Side-chain substitutions in a minibinder against an HPP family protein

The site on this HPP family protein from Neptuniibacter sp. poses a problem of mixed chemistry. Tyrosines and aliphatic side chains lie among acidic residues and exposed backbone groups, so a binder has to cover nonpolar surface while accommodating the polar atoms beside it. Both the structures and the binding outcomes described here are computational predictions, not measurements.

Target sequence: MPDLTSISARDIMSSHLLTVCESWSIQTLIDFFNDKKISGAPVLSKNGDIIGVVSLSDIINFDVNPSHSLNENPMSQYYLNTLEGYSPDELGLSNGNQHKNHLVSEIMTSKVIAVDIDESAAAIATEMSNNSIHRVFISNRREICGVVSSLDILKLFDNAA

Starting binder, 63 residues: MDEAFVRAALRSVTPQTARIIERLVEAYDVPAPGLTGEERREHGEIVLRLIAYLVRLDEARRQ

Here is the predicted structure of the unmutated complex.
Amino acid sequence: MPDLTSISARDIMSSHLLTVCESWSIQTLIDFFNDKKISGAPVLSKNGDIIGVVSLSDIINFDVNPSHSLNENPMSQYYLNTLEGYSPDELGLSNGNQHKNHLVSEIMTSKVIAVDIDESAAAIATEMSNNSIHRVFISNRREICGVVSSLDILKLFDNAA
Amino acid sequence: MDEAFVRAALRSVTPQTARIIERLVEAYDVPAPGLTGEERREHGEIVLRLIAYLVRLDEARRQ
């Protein structure tokens, strides 16, 4: 059993933090996710502030929800989480007029949760559970420097036997 | 959940898409404690919608 109170965000975070812009089209977002082989990123304002997060699940929810309303259904998110780790190309996402005509800001989640770089993995897991989120950003001196996913936490328990 | 639809979808898509559909079905099959019959039905509807979406994407990719 790993001691989650002794493992810190610094020890487990991904420090290669790629960001996207709120004013990008969804198509530009898809192209970026494919190019960089990622499925989620923080969203920046034109001023460089982190104002949200966007993921492959937001794109899929946009595509399957006829209203394009961002009232996320927690049941839907449970299944969308099984698609984490696929690129848009692997799922077969392709060009669509709706992707060219709609912006990242329209599908992103505006709730951004960050914890300090010295916080424990236990605190991060608690934050994920309390806020029903799968990614927590890591700050150092008020600057976002990394991200920890729920998968990163689970990997601490995944000993190859 | 409409099992005939799922079987037809699995036969009609590429192996890559089939593996993705199977992961969704596996997530649906794992019992969650405390689900009502209504909630279970709602889960099934969500999964079927996602499968139909994946089939549509698979067809478009092959065109």

In the starting model, binder helix 2 runs along target Y78, Y79, T82, Y86, E90 and L91. Helix 3 reaches from target M75 and Y79, past D63 and V64, to the stretch from D89 to L93. Each mutant is built on and compared with the reference, the best design so far, which is initially the starting binder. Residues belong to the binder unless assigned to the target.

(1) D29E leaves predicted binding essentially unchanged. Neither acid makes a lasting contact with the target from this helix 2 position, and the extra methylene preserves the charge. The starting binder remains the reference.

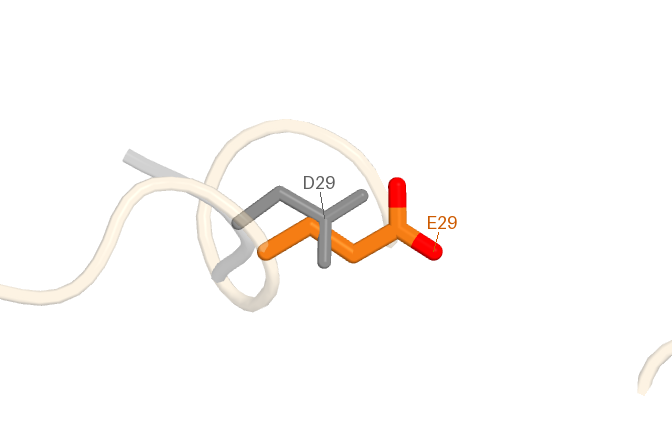
D29E, with no target residue near enough to draw; close-ups show the old side chain in gray, the new one in orange and target residues in blue. These views use one predicted model apiece and draw its polar contacts as dashes; the description keeps to bonds found in a majority of the models.

(2) R23F/R61W is predicted to diminish binding sharply. In the reference, R23 on helix 2 hydrogen-bonds to target Y86 and the T82 backbone, while R61 on helix 3 bonds to the backbone of target D89 and E90. Aromatic rings cannot readily reproduce this polar network, but the mutant has no reliable modelled placement, so its contacts cannot confirm that explanation. The pair is dropped.

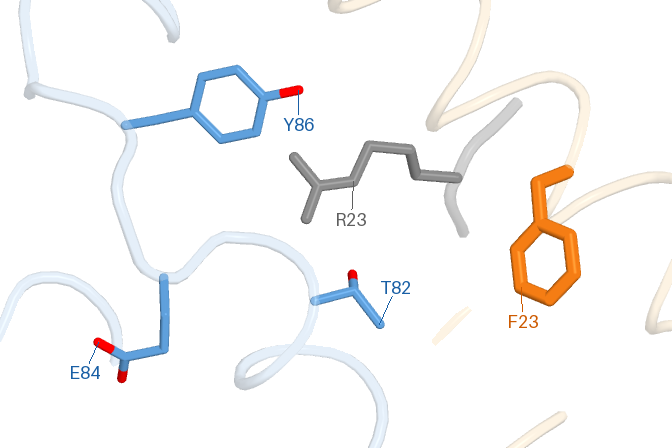
R23F laid onto the earlier design's pose, with target T82, E84 and Y86.

(3) With P31R, the modelled interaction gets stronger. The helix 2 proline has no persistent target contact, whereas arginine lies against target Y78. Removing proline also restores a backbone NH and may relax the helix, which could matter more than the added contact. This mutant becomes the reference.

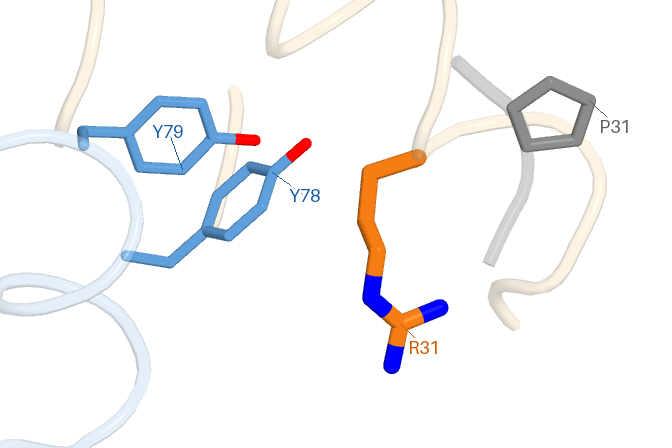
P31R beside target Y78 and Y79.

(4) Q16M/L24N, both on helix 2, is expected to reduce affinity. Position 16 trades a glancing contact with target E90 for packing against Y86. L24 rests on target Y79, but N24 turns to hydrogen-bond with T82, and R23 loses its bond to target Y86. A polar amide may be a poor replacement for leucine against a ring, although the two effects are not separated. Neither substitution is kept.

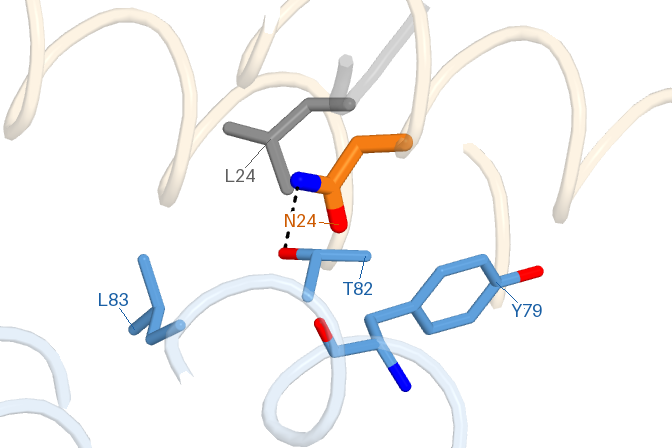
L24N with target Y79, T82 and L83.

(5) Y53L/L54V weakens the modelled interaction. On helix 3, Y53 covers target I60, D63 and V64 and hydrogen-bonds to D63. Leucine keeps contact with D63 and V64, but lacks the hydroxyl and no longer reaches I60. Valine at 54 gives up a faint contact with target L91. Lost reach and hydrogen bonding plausibly explain the decline, and the reference stands.

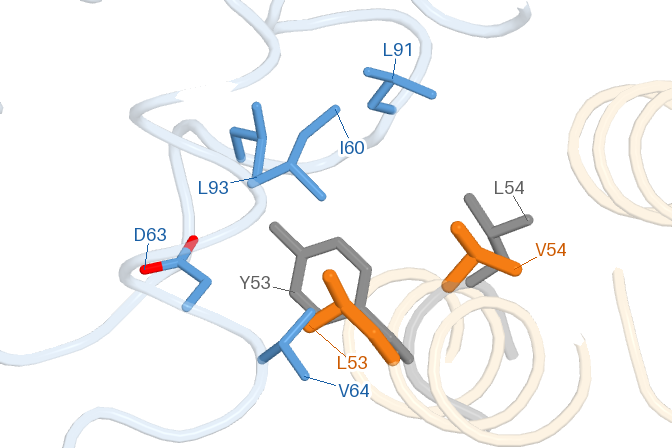
Y53L/L54V with target I60, D63, V64, L91 and L93.

(6) A large loss of affinity is predicted for Y28D/E42P. On helix 2, aspartate still touches target Y79, as Y28 does, and adds a hydrogen bond. Proline at 42 gives up the glutamate's contact with target M75 and only grazes N73. These changes look small for such a loss, so strain from proline within helix 3 is a plausible, though unisolated, cause. Both are discarded.

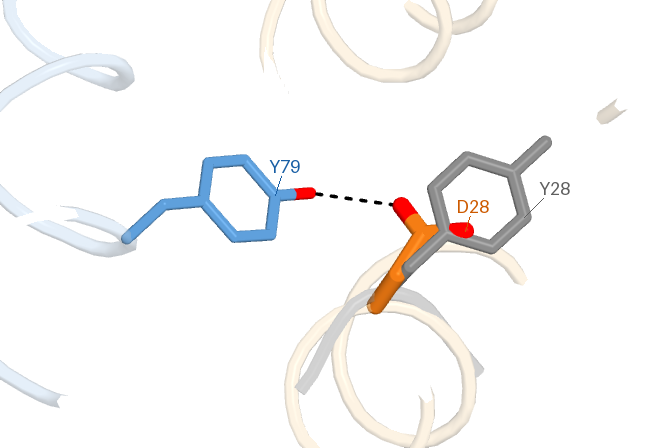
Y28D beside target Y79.

(7) R31L makes no appreciable difference to predicted binding. Leucine lies against target Y78 just as arginine does, suggesting that a positive charge is unnecessary here. The reference keeps R31.

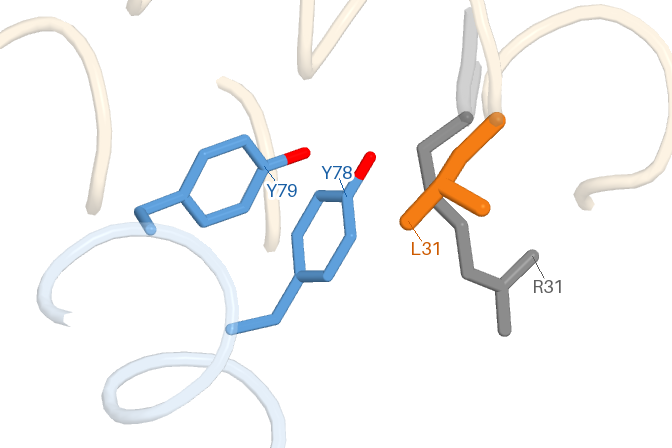
R31L beside target Y78 and Y79.

(8) For Q16L/I46A, expected affinity holds steady. L16 makes fuller contact with target E90 than glutamine does. On helix 3, I46 sits against target M75, S76 and Y79, whereas alanine just brushes the first two; meanwhile L50 gains contact with target L80. Gains and losses may cancel, or I46 may contribute little. Neither substitution is carried forward.

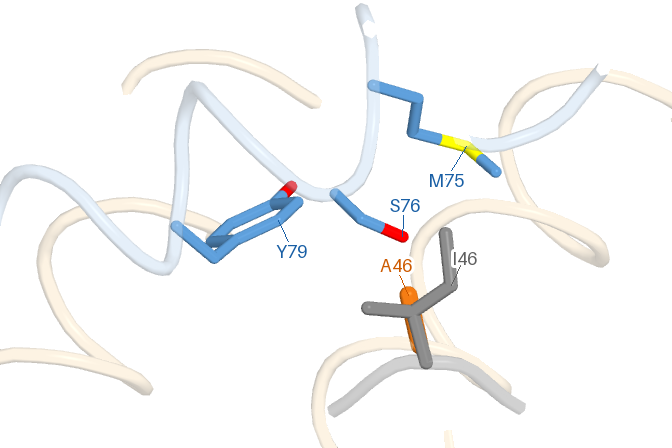
I46A with target M75, S76 and Y79.

(9) R23H/A27L is predicted to boost binding. On helix 2, histidine keeps the hydrogen bond to target Y86 and rests against T82 instead of bonding to its backbone. L27 retains alanine's backbone bond to target Y78 and its packing against Y78 and Y79, and also reaches T82. L50 picks up target L83 as well. A closer fit around T82 may explain the gain, but neither substitution can take the credit alone. Both enter the reference.

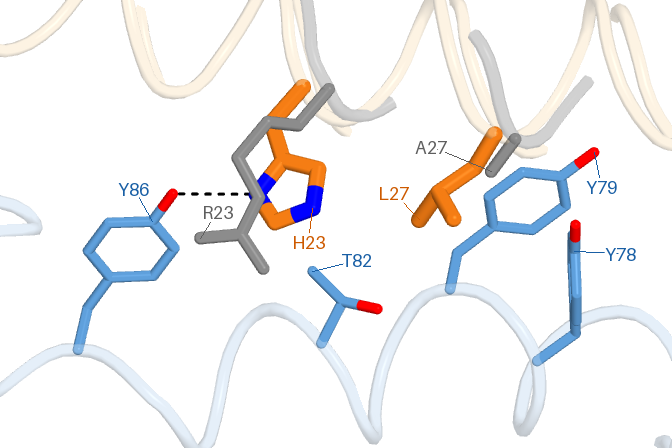
R23H/A27L with target Y78, Y79, T82 and Y86.

(10) The modelled interaction stays about level with Y28R/R31K. R28 takes over the tyrosine's contact with target Y79, and K31 takes over the arginine's with Y78. The hydrocarbon portions of these long side chains apparently serve well enough against the rings. The reference is unchanged.

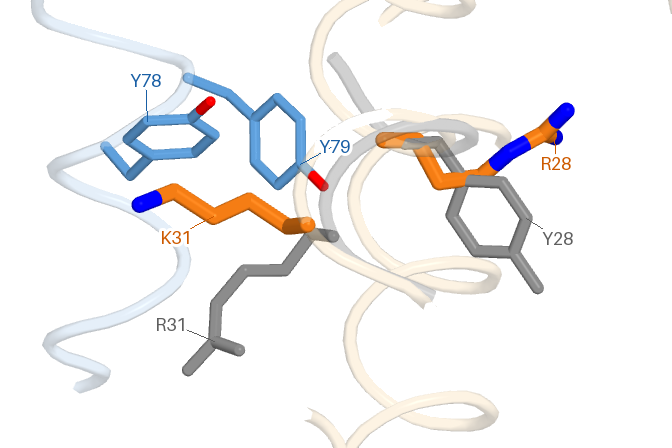
Y28R/R31K beside target Y78 and Y79.

(11) H23F/R61N lowers predicted affinity. Phenylalanine contacts target T82 and Y86 but cannot make histidine's hydrogen bond to Y86. N61 exchanges arginine's bond to the target D89 backbone for bonds to the G92 backbone, S94 and N95. These new bonds evidently do not compensate, perhaps because the Y86 bond or a positive charge near the acidic residues is worth more. The pair is set aside.

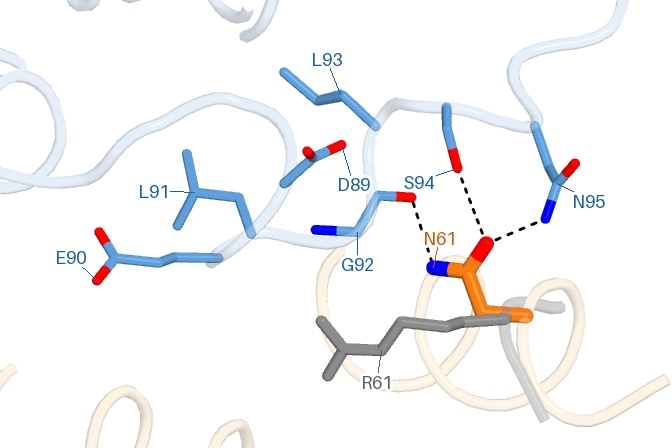
R61N along the target stretch from D89 to N95.

(12) R31Q is expected to leave affinity much as it is. Glutamine loses the contact with target Y78 and only skims Y79, and the backbone bond from L27 to target Y78 also disappears. This tolerance suggests that the earlier gain at 31 owes more to removing proline than to touching Y78. R31 stays.

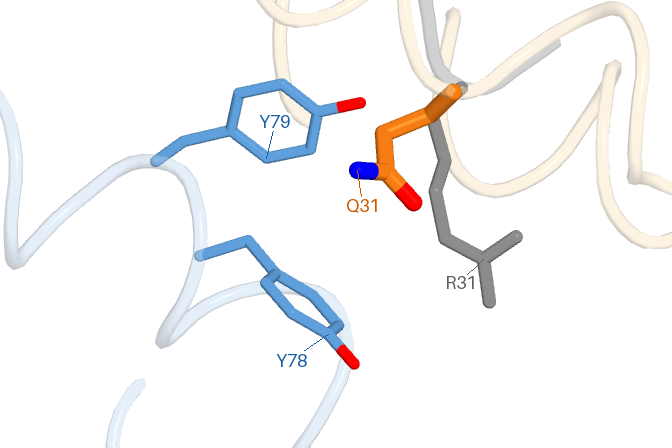
R31Q beside target Y78 and Y79.

(13) With R56A/L57Y, the modelled interaction gets much weaker. On helix 3, alanine removes a marginal contact with target D63. Y57 keeps leucine's contacts with target G92 and L93, extends to N95 and G96, and hydrogen-bonds to D63, while R49 loses target V64. The contacts alone do not explain so large a drop; crowding of the loop or loss of positive charge near D63 may contribute. Neither change is retained.

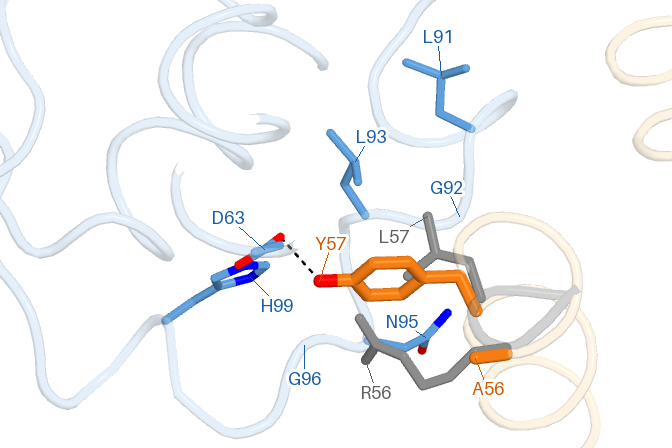
R56A/L57Y with target D63, L91, G92, L93, N95, G96 and H99.

(14) I46E/L57M is roughly neutral for predicted binding. Glutamate still contacts target M75 and S76 and adds a hydrogen bond to S76, but loses Y79. Methionine keeps target G92 and loses L93, which Y53 now touches. These exchanges may balance, and the reference stays as it is.

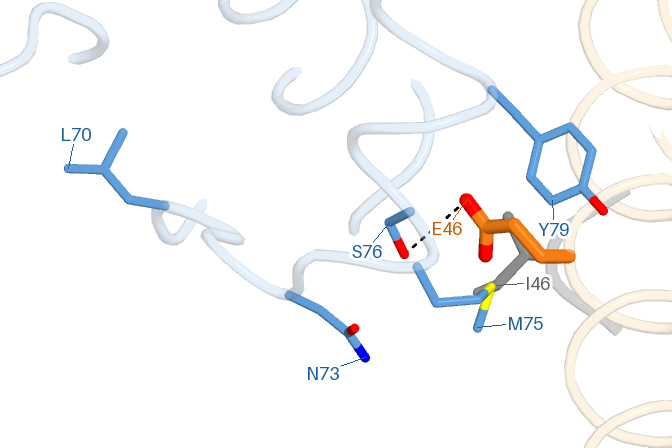
I46E with target L70, N73, M75, S76 and Y79.

(15) I46F/L57N is expected to enhance affinity. F46 keeps isoleucine's contacts with target M75, S76 and Y79 and extends to L80. N57 leaves target L93 but stays against G92 and hydrogen-bonds to the L91 backbone. Y53 gains target L93, and R61 regains a bond to the E90 backbone. A ring plausibly suits the largely nonpolar patch, and a small amide the exposed backbone, though their shares are unresolved. This mutant becomes the reference.

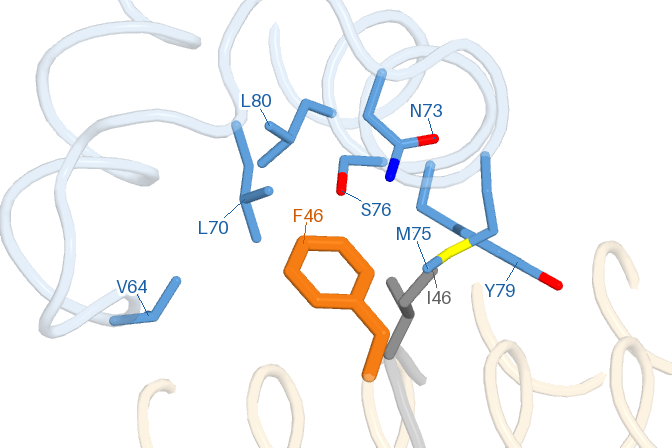
I46F with target V64, L70, N73, M75, S76, Y79 and L80.

(16) Predicted binding falls steeply with L27N/L54Y. N27 keeps leucine's contacts with target Y78, Y79 and T82 and adds a hydrogen bond to T82. Y54 reaches target L83 as well as L91, but L24 loses target Y79 and L50 shifts from target L83 to L80. Burying an amide or wedging in a larger ring may disturb the surrounding packing. Both substitutions are dropped.

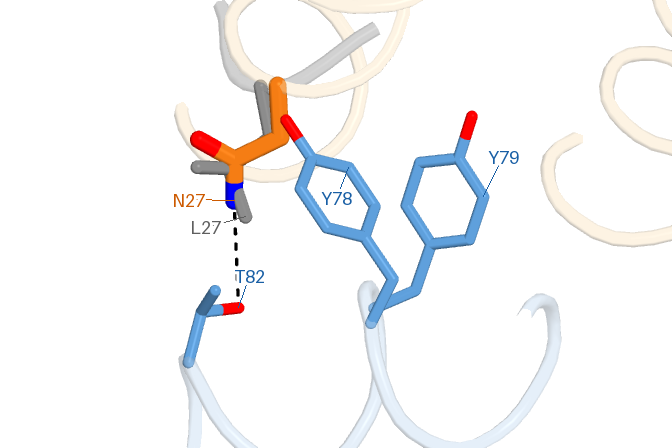
L27N with target Y78, Y79 and T82.

(17) T14D/L27A has little effect on the modelled interaction. Position 14, in a loop, makes no sustained target contact with either side chain. Alanine at 27 loses target T82 but keeps Y78, Y79 and the backbone bond, while L24 loses target Y79. Leucine therefore seems dispensable here, which hints that H23 matters to the gain in mutant 9. The reference retains T14 and L27.

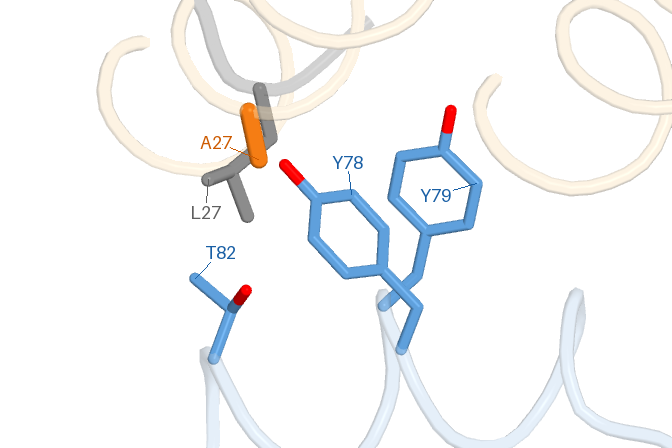
L27A with target Y78, Y79 and T82.

(18) N57A is predicted to diminish binding. Alanine still touches target G92 but cannot hydrogen-bond to the L91 backbone. Farther away, H23 loses its bond to target Y86, and L24 and L50 lose target L83 and V64, respectively. This single substitution supports a role for the amide, perhaps in holding the binder in register. N57 is kept.

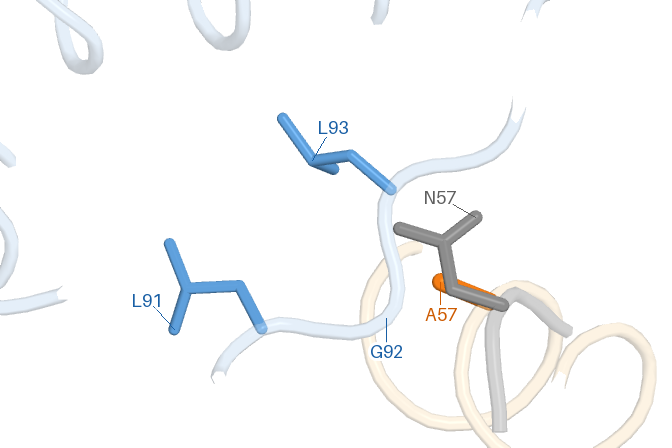
N57A with target L91, G92 and L93.

(19) E42M/L50N is expected to reduce affinity greatly. On helix 3, methionine loses the glutamate's slight contact with target M75. L50 bridges target V64 and L83, whereas N50 leaves V64 and hydrogen-bonds to the L83 backbone, with the binder in a different pose. Placing a polar group in this hydrophobic contact is the likelier cause, though it is not tested alone. The reference stands.

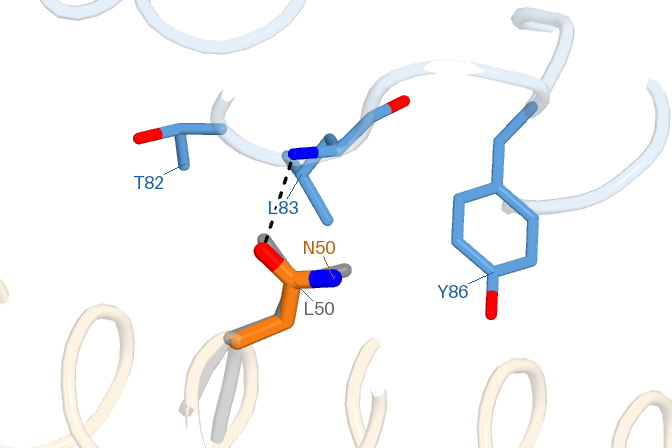
L50N, with the old binder laid onto the new pose, beside target T82, L83 and Y86.

The best design is mutant 15, which carries R23H/A27L/P31R/I46F/L57N. Its predicted binding is far stronger than that of the starting binder, and its interface is modelled with confidence.

Final binder: MDEAFVRAALRSVTPQTARIIEHLVELYDVRAPGLTGEERREHGEFVLRLIAYLVRNDEARRQ

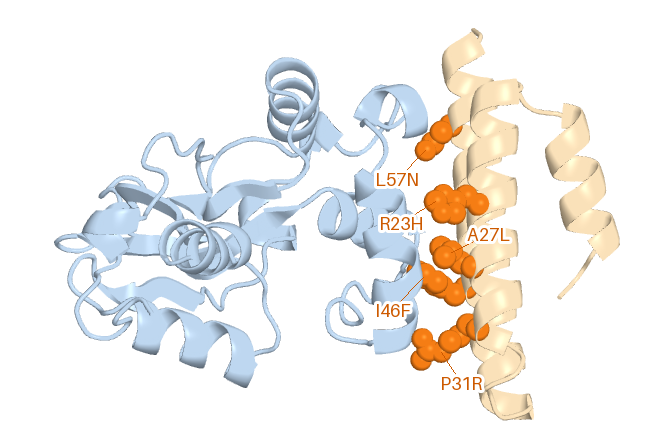
The final complex, with the target in pale blue, the binder in pale orange and side chains that differ from the start as orange spheres.

The predictions favor a hydrophobic center with well-placed polar groups around it. Binder I20, L24, V47, L50 and L54 cover target Y79, L83, Y86, L91 and V64, and phenylalanine at 46 extends across M75 to L80. The favored polar partners are histidine at 23 for target Y86, tyrosine at 53 for D63, asparagine at 57 for the L91 backbone, and arginine at 61 for the D89 and E90 backbone. H43 also bonds to target Y79, but is never varied. Position 27 accepts alanine or leucine, position 31 accepts every proline replacement tried, and positions 14 and 29 appear permissive.

The predictions disfavor mutants with asparagine at 24, 27 or 50, proline at 42, tyrosine at 54 or 57, or phenylalanine at 23, although each of these comes paired with another substitution. Across this site, a new hydrogen bond appears useful chiefly when the neighboring nonpolar packing survives.